Target, a putative auto-transporter adhesin head GIN domain-containing protein from Cytophagales, possibly one domain of it: MKTSVSGSGKVMAADLVTEKCEVRISGSGDVEVNVQEELTSKISGSGDIRYKGEPKRVNNHSSGSGSVRKM
Starting binder, a nanobody: EVQLVESGGGLVQPGGSLRLSCAASGRTSSIYQMGWFRQAPGQEREFVALIQINDGYTDYSDSAKGRFTISRDNAKNTVYLQMNSLKPEDTGVYFCAAIVRTSGRYDYWGQGTQVTVSS

Folding the sequences together gives this model.
């Protein structure tokens, strides 16, 4: 699954079980996902990603103040 | 705490190679992920490569794929970035960064090492 958010939008997808997710945020948006194998995060800005599941890998490409945390 | 120290930057001609090193010290057993980022003057810091400490999985930006290789010395807490086929667009300060297991972001950063690719 790939999803992206610009600005301060929200994606609340924690009920959709996925194997691999790529999440892109530009700005301060919030994203919730459910991921079982691998999560890749690309946050530009201060947005946050929260995830359900026990992924084997959380690949963080983000350099800013945004975070990727387990729910 | 974790401390990161980069080395290996320099001036090279287009098509040349450099190998960057990042030595980690302190509470290094808490490190979950290490990465390389770069920043050119007037630009945002951009992702170059990462390595997962637990299984050695690597990932790259589109611009790095096929030219750069991130690796780790199993006996040392040192991560490397082998940069081949360098282009002027690769010029910038290269930073090593680390995520510890309790963090959701790169909280630890080195001072940076300058890479200049110029004919």
């Amino acid at each position: 699954m790939k999803t992206s958010v610009s600005g301060s939008g929200k994606v609340m997808a924690a009920d959709l079980v996925t194997e691999k997710c790529e999440v892109r945020i530009s700005g301060s948006g919030d994203v919730e996902v459910n991921v079982q194998e691998e999560l890749t995060s690309k946050i530009s800005g201060s947005g946050d990603i929260r995830y359900k599941g026990e992924p084997k890998r959380v690949n963080n490409h983000s350099s800013g103040s945004g975070s990727v945390r387990k729910m | 705490e974790v401390q990161l120290v980069e080395s290996g930057g320099g001036l090279v001609q287009p098509g040349g190679s450099l190998r960057l090193s990042c030595a980690a010290s302190g509470r290094t057993s808490s490190i979950y992920q290490m990465g390389w980022f770069r920043q050119a003057p007037g630009q945002e810091r951009e992702f170059v490569a990462l390595i997962q400490i637990n299984d050695g999985y690597t990932d790259y930006s589109d611009s790095a794929k096929g030219r750069f290789t991130i690796s780790r010395d199993n006996a040392k807490n040192t991560v490397y970035l082998q940069m081949n086929s360098l282009k002027p667009e690769d010029t910038g300060v290269y930073f090593c960064a680390a995520i510890v297991r309790t963090s959701g972001r790169y909280d630890y950063w080195g001072q940076g090492t300058q890479v200049t690719v110029s004919s």

Residues are numbered sequentially along each chain. The complexes here are modelled and the binding outcomes are predicted from them; nothing is measured.

The target site runs along strand residues T40, R57 to N60 and S67 to R69, and the loop from H61 to G66. It is largely polar, with positive charge at R57 and R69. In the starting binder, the side chains of Y32, Q33 and Q52 hydrogen-bond to the backbone of V58, and D55 forms a salt bridge with R57. L50 packs on N59, I99 and Y106 on N60, while framework residues F37, F47 and W109 cover H61 to S63. G104 makes backbone hydrogen bonds to N60 and V68.

## Mutant 1: positions 52, 57, 102, 107

Applied to the parent, here the starting binder, Q52H, Y57D, T102G and D107A together are predicted to favor binding, a plain gain. All four carry forward. Y57 packs on R57 and N59 and hydrogen-bonds to E38; D57 instead forms a salt bridge with R57. H52 keeps the bond to N59 but swaps the one to V58's backbone for packing on R57. G102 gains a backbone hydrogen bond to R69, while position 107 touches nothing steadily. Opposite charges at D57 and R57 probably help, though the four mutations are not separated.

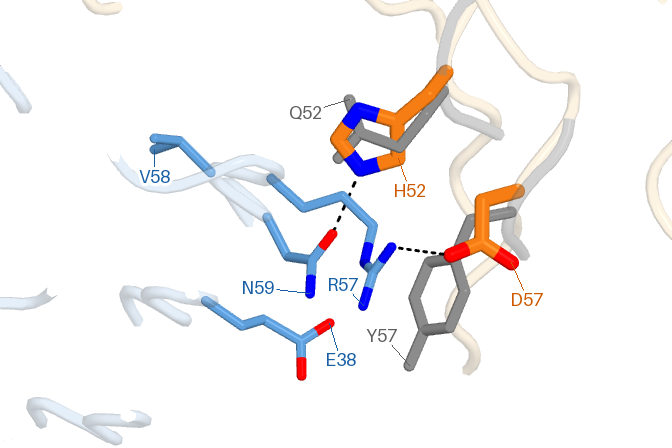
Q52H and Y57D beside target residues E38, R57, V58 and N59, with the old side chains in gray, the new ones in orange and the target in blue. The close-ups each come from a single predicted structure, whose polar contacts are dashed; the text follows the consensus of the predictions, so the two can differ.

## Mutant 2: positions 52, 55, 57, 103

Binding is evaluated in the model for H52Q, D55T, D57Y and S103R, which are predicted to hurt it badly. The parent stays. In the parent, H52 and D57 engage R57, D55 only grazes it, and S103 makes a backbone hydrogen bond to R69. The mutant yields no pose to trust, so its new contacts are unknown. Taking acids away from R57 while bringing R103 near R69 is probably poor charge matching.

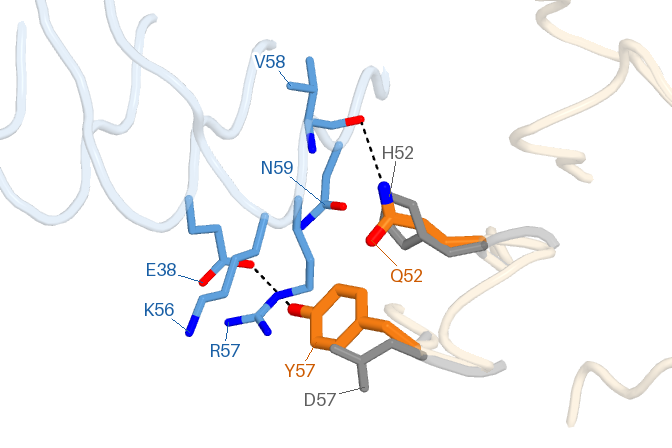
H52Q and D57Y near target residues E38, K56, R57, V58 and N59.

## Mutant 3: positions 33, 57, 99

After Q33M, D57W and I99F, the binder is predicted to show a large loss in affinity relative to the parent, which is kept. Q33's side chain hydrogen-bonds to the backbone of V58 and N60, D57 pairs with R57, and I99 packs on N60. No reliable arrangement replaces these. M33 cannot hydrogen-bond as Q33 does, a likely part of the cost.

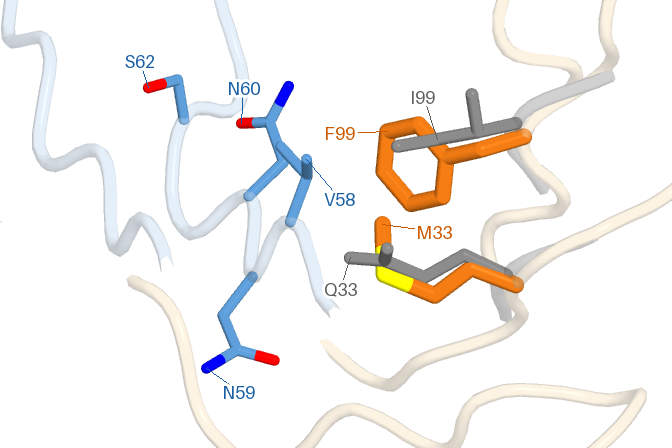
Q33M and I99F, laid onto the parent's pose, near target residues V58, N59, N60 and S62.

## Mutant 4: positions 55, 57, 59

Binding with D55G, D57E and D59R is predicted to worsen greatly, and the parent is retained. D59 packs on N59 and hydrogen-bonds to H61; D57 holds R57; D55 hardly contributes. The modelled complex is too uncertain to show what follows. E57 keeps the negative charge, so the charge reversal at 59 is a more obvious suspect, but the mutations are not isolated.

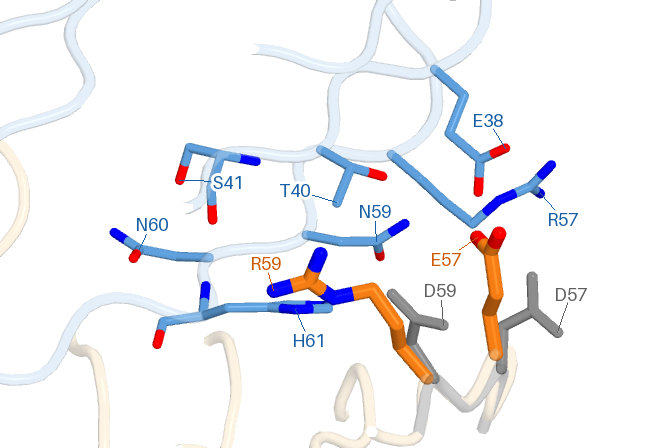
D59R and D57E, laid onto the parent's pose, near target residues E38, T40, S41, R57, N59, N60 and H61.

## Mutant 5: positions 59, 102, 103, 106

Applied to the parent, D59Y, G102L, S103D and Y106I are predicted to disfavor binding strongly. None carries forward. Y106 packs on N60 and its side chain hydrogen-bonds to that residue's backbone; G102 and S103 make backbone hydrogen bonds to R69; D59 serves N59 and H61. The model loses a dependable pose. I106 has neither the ring nor the hydroxyl of Y106, which probably matters.

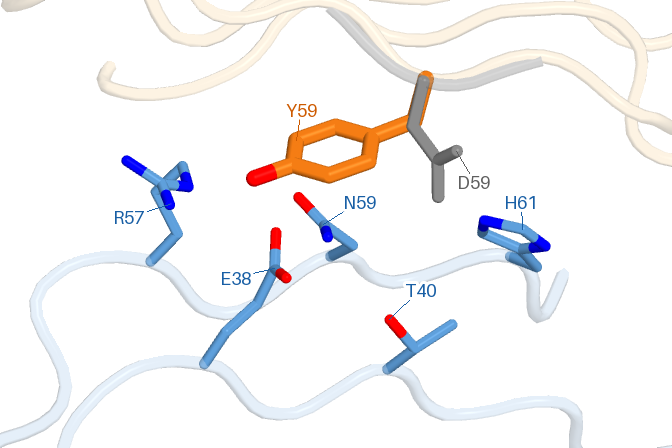
D59Y, laid onto the parent's pose, near target residues E38, T40, R57, N59 and H61.

## Mutant 6: positions 50, 102, 103, 104

Binding is evaluated in the model for L50T, G102T, S103A and G104D, which are predicted to hurt it severely. The parent stands. L50 packs on N59, and 102 to 104 run along the target through backbone hydrogen bonds: G102 and S103 to R69, G104 to N60 and V68. No convincing pose emerges for the mutant. A side chain at 104 may crowd this close backbone pairing.

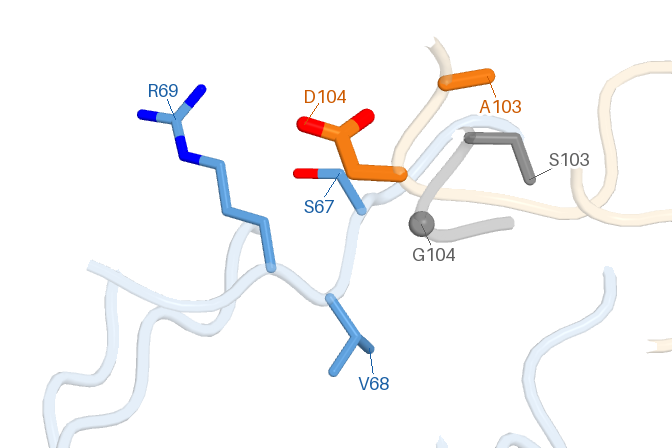
G104D and S103A near target residues S67, V68 and R69.

## Mutant 7: positions 29, 103, 104, 106

After S29D, S103P, G104R and Y106R, the binder is predicted to show a large loss in affinity relative to the parent, which remains in place. S29 has no steady contact to lose. The other three sit where the parent bonds to N60, V68 and R69, and the model cannot place their replacements with confidence. The bulk of R104, in place of glycine, is a plausible problem.

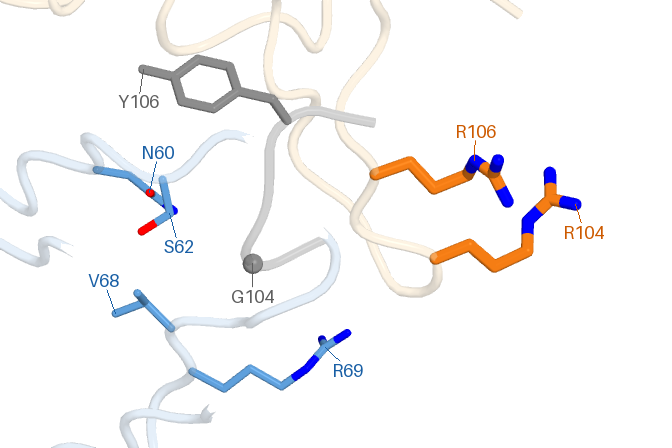
G104R and Y106R, laid onto the parent's pose, near target residues N60, S62, V68 and R69.

## Mutant 8: positions 29, 55, 99, 103

Binding with S29F, D55T, I99L and S103D is predicted to improve plainly, and all four carry forward. Little in the contacts explains it. F29, like S29, touches nothing steadily; T55 gives up only D55's faint contact with R57; L99 packs on N60 as I99 does. D103 loses the backbone hydrogen bond to R69 and merely brushes that residue. S103D also appears in mutant 5, so its effect evidently depends on its company.

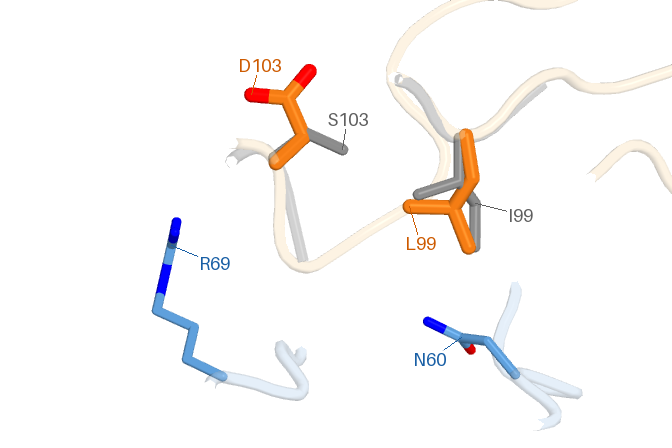
I99L and S103D near target residues N60 and R69.

## Mutant 9: positions 103, 104, 105, 106

Applied to the parent, D103G, G104T, R105K and Y106L are predicted to disfavor binding strongly, so the parent is unchanged. R105 packs on S65, with its charge uncomfortably close to that of R69, and K105 keeps that charge. G104 and Y106 hold N60, G104 also V68. The mutant's pose is unresolved. L106 cannot supply the hydrogen bond that Y106 makes, a probable loss.

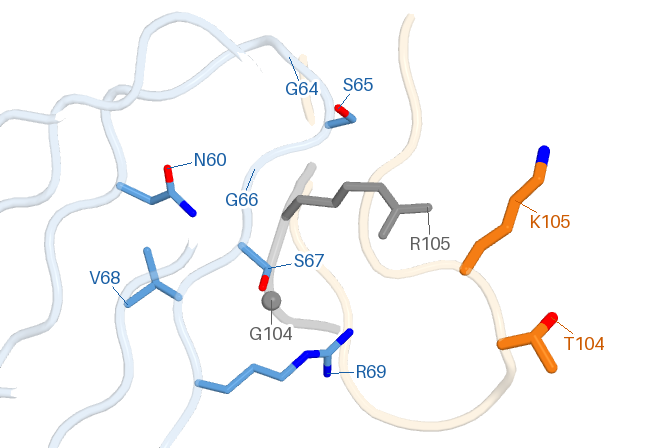
G104T and R105K, laid onto the parent's pose, near target residues N60, G64, S65, G66, S67, V68 and R69.

## Mutant 10: positions 57, 99, 105

Binding is evaluated in the model for D57E, L99M and R105E, which are predicted to hurt it badly. The parent is kept. E57 retains the charge that faces R57, M99 is still nonpolar where L99 packs on N60, and E105 removes the like charge near R69. On charge alone this looks reasonable, yet no trustworthy pose results, and the contacts do not say why.

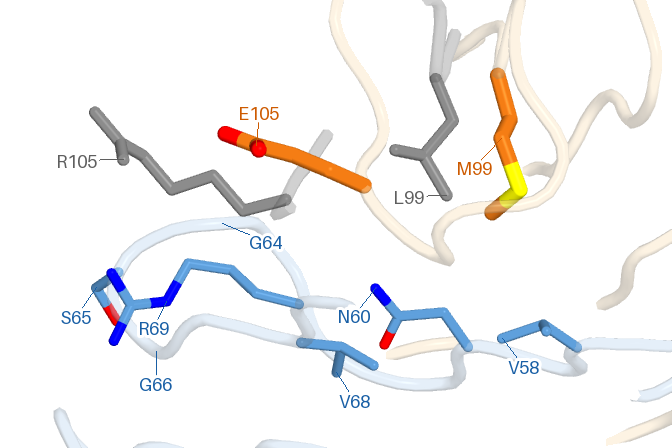
R105E and L99M near target residues V58, N60, G64, S65, G66, V68 and R69.

## Mutant 11: positions 57, 59, 105, 106

After D57S, D59G, R105K and Y106F, the binder is predicted to show a large loss in affinity relative to the parent, which stays. D57's salt bridge with R57 and D59's hydrogen bond to H61 both depend on side chains now removed or neutral. F106 keeps the ring but not the hydroxyl. The model offers no firm pose; losing both acids is a likely contributor.

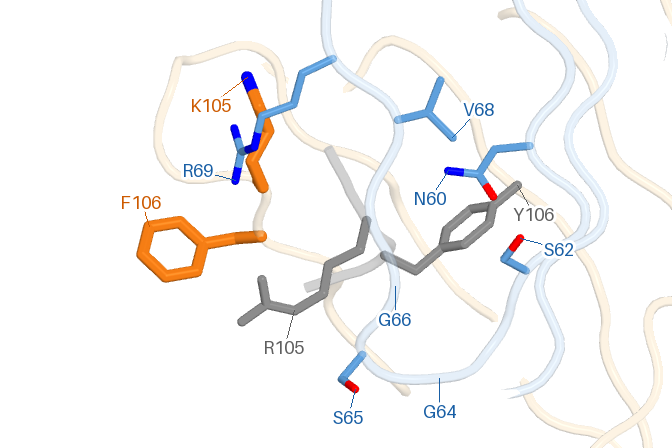
R105K and Y106F, laid onto the parent's pose, near target residues N60, S62, G64, S65, G66, V68 and R69.

## Mutant 12: positions 52, 57, 99, 103

Binding with H52Q, D57Y, L99I and D103Y is predicted to worsen greatly, and the parent holds its place. Here the new contacts are visible. Y57 hydrogen-bonds to E38 and packs on R57, but the salt bridge is gone. Q52 has no steady contact, and D59 no longer packs on N59. I99 still packs on N60, and Y103 only skims Y51 and V68. G102's backbone hydrogen bond moves from R69 to N60, while R105 trades packing on S65 for a hydrogen bond to its backbone. The lost charge pairing probably outweighs the bond to E38.

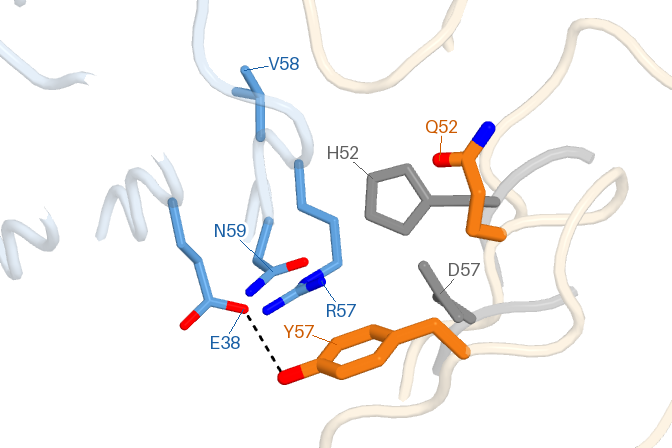
D57Y and H52Q near target residues E38, R57, V58 and N59.

## Mutant 13: positions 50, 59, 104, 105

Applied to the parent, L50I, D59H, G104V and R105M are predicted to disfavor binding strongly. None is adopted. L50 packs on N59 and N60, D59 bonds to H61, and G104 pairs with N60 and V68. What replaces them cannot be read from the uncertain model. Of the four, V104 again adds bulk where glycine lies close to the target, a likely difficulty.

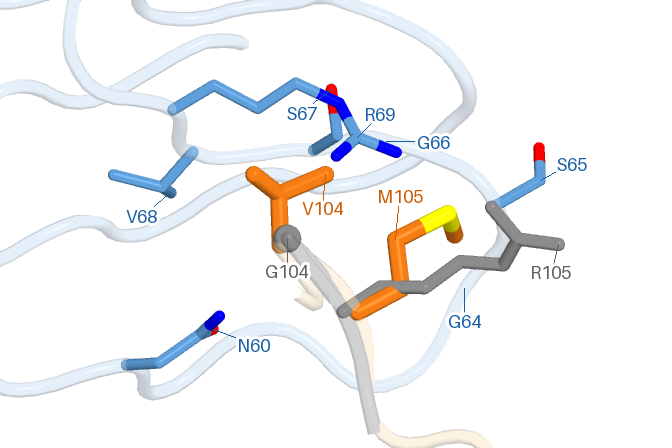
R105M and G104V, laid onto the parent's pose, near target residues N60, G64, S65, G66, S67, V68 and R69.

## Mutant 14: positions 50, 57, 99, 104

Binding is evaluated in the model for L50R, D57P, L99I and G104N, which are predicted to hurt it severely. The parent remains. P57 cannot form D57's salt bridge with R57, and R50 puts a charge where L50 packs on N59 and N60. I99 served in an earlier parent, so it is a weaker suspect. With no sound pose, the lost charge pairing is only a probable factor.

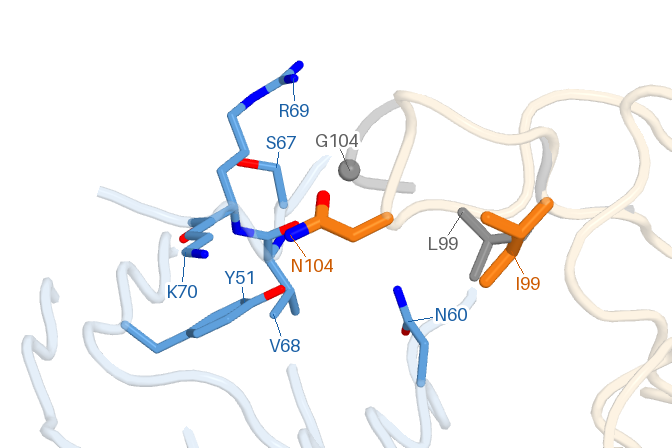
G104N and L99I, laid onto the parent's pose, near target residues Y51, N60, S67, V68, R69 and K70.

## Mutant 15: positions 33, 99, 104, 106

After Q33E, L99S, G104N and Y106W, the binder is predicted to show a large loss in affinity relative to the parent, which is retained. All four positions meet N60 in the parent: Q33 and Y106 through side-chain hydrogen bonds to its backbone, G104 through its own backbone, L99 by packing. The mutant's arrangement is unclear. S99 is small and polar, so it probably packs less well.

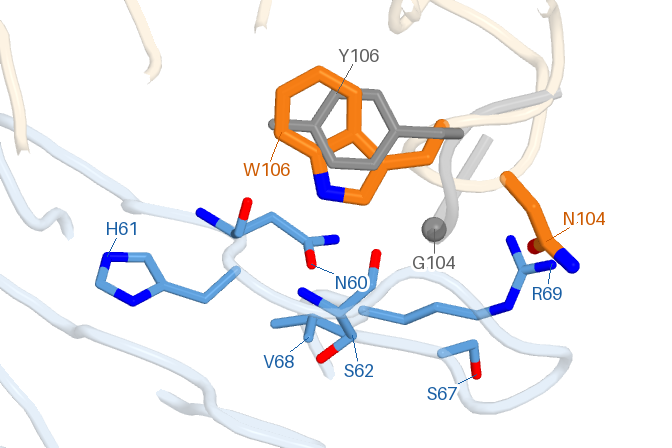
G104N and Y106W, laid onto the parent's pose, near target residues N60, H61, S62, S67, V68 and R69.

## Mutant 16: positions 57, 59, 103, 104

Binding with D57F, D59N, D103E and G104D is predicted to worsen greatly, leaving the parent as it was. F57 and N59 remove two negative charges from positions that meet R57 and H61; E103 keeps its charge near R69. No pose is secure enough to show new contacts. Losing the charge at 57 is a likely cost, though G104D could matter as much.

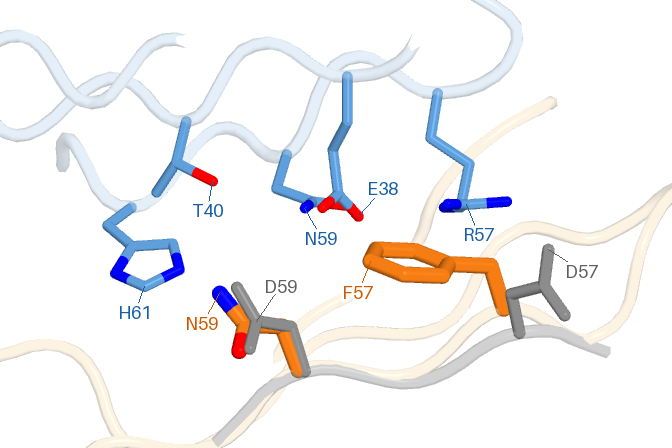
D59N and D57F, laid onto the parent's pose, near target residues E38, T40, R57, N59 and H61.

## Mutant 17: positions 32, 58, 105

Applied to the parent, Y32M, T58A and R105H are predicted to favor binding, a plain gain, and all three carry forward. Positions 32 and 58 have no steady contact before or after. R105 packs on S65 near the like charge of R69; H105 only lightly touches N60, G64, S65 and G66. Relief of repulsion may help, although E105 and M105 also remove that charge and sit in much weaker mutants, alongside other mutations.

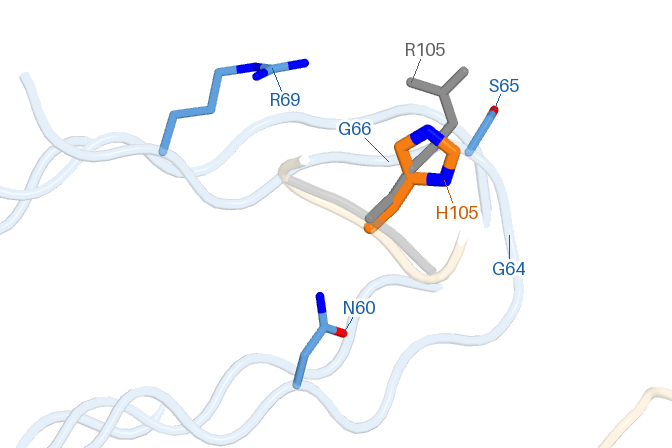
R105H near target residues N60, G64, S65, G66 and R69.

## Mutant 18: positions 50, 102, 104

Binding is evaluated in the model for L50F, G102V and G104A, which are predicted to hurt it badly. The parent stays. L50 packs on N59 and N60, G102 makes a backbone hydrogen bond to R69, and G104 makes them to N60 and V68. The mutant gives no dependable pose. Added side chains at the two glycines may crowd the strand, even one as small as A104.

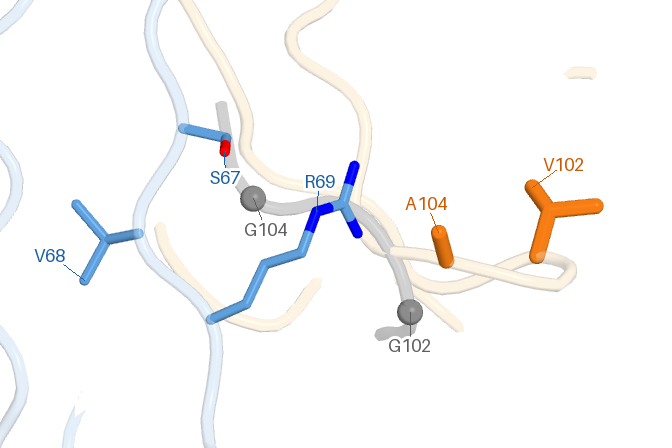
G104A and G102V, laid onto the parent's pose, near target residues S67, V68 and R69.

## What this target wants

The best design overall is mutant 17, predicted to bind far better than the starting binder, with moderate confidence in its interface: EVQLVESGGGLVQPGGSLRLSCAASGRTFSIMQMGWFRQAPGQEREFVALIHINTGDADYSDSAKGRFTISRDNAKNTVYLQMNSLKPEDTGVYFCAALVRGDGHYAYWGQGTQVTVSS

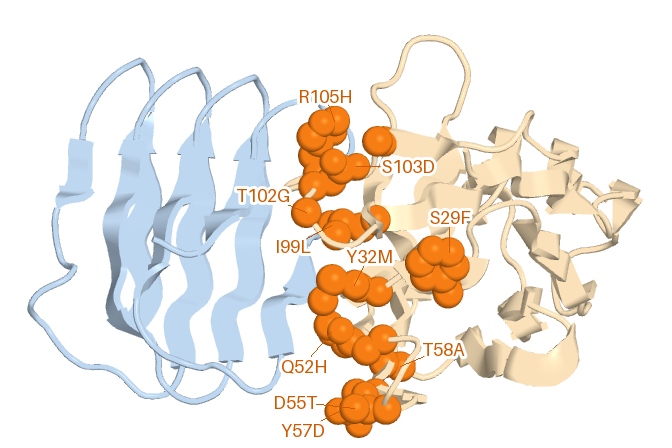
The whole final complex, with the target in pale blue, the binder in pale orange and the side chains that differ from the start as orange spheres.

The predictions favor an acid at 57 facing R57, specifically D: E, S, P, F, W and a return to Y all sit in much weaker mutants. They favor H52 beside it, and D59 for N59 and H61. Around N60, they favor Q33 and Y106 for hydrogen bonds to its backbone, with L50 and L99 as nonpolar packing. Y106 appears to need both ring and hydroxyl, since F, W, L, I and R all fare badly in combination.

G104 is the position to leave alone: every side chain tried there, from A to R, comes with a large predicted loss. G102 also looks best without one. Position 103 accepts D in the right company, and 105 prefers H to R, while 29, 32, 55 and 58 make no steady contact in the final model. F37, F47 and W109, never varied, cover H61 to S63.

The things to avoid are losing the acids at 57 and 59, adding bulk at 102 or 104, and placing extra positive charge near R57 or R69. Most mutations were tried in groups, so these are leanings rather than isolated effects; single mutations at 57, 104 and 106 would test them best.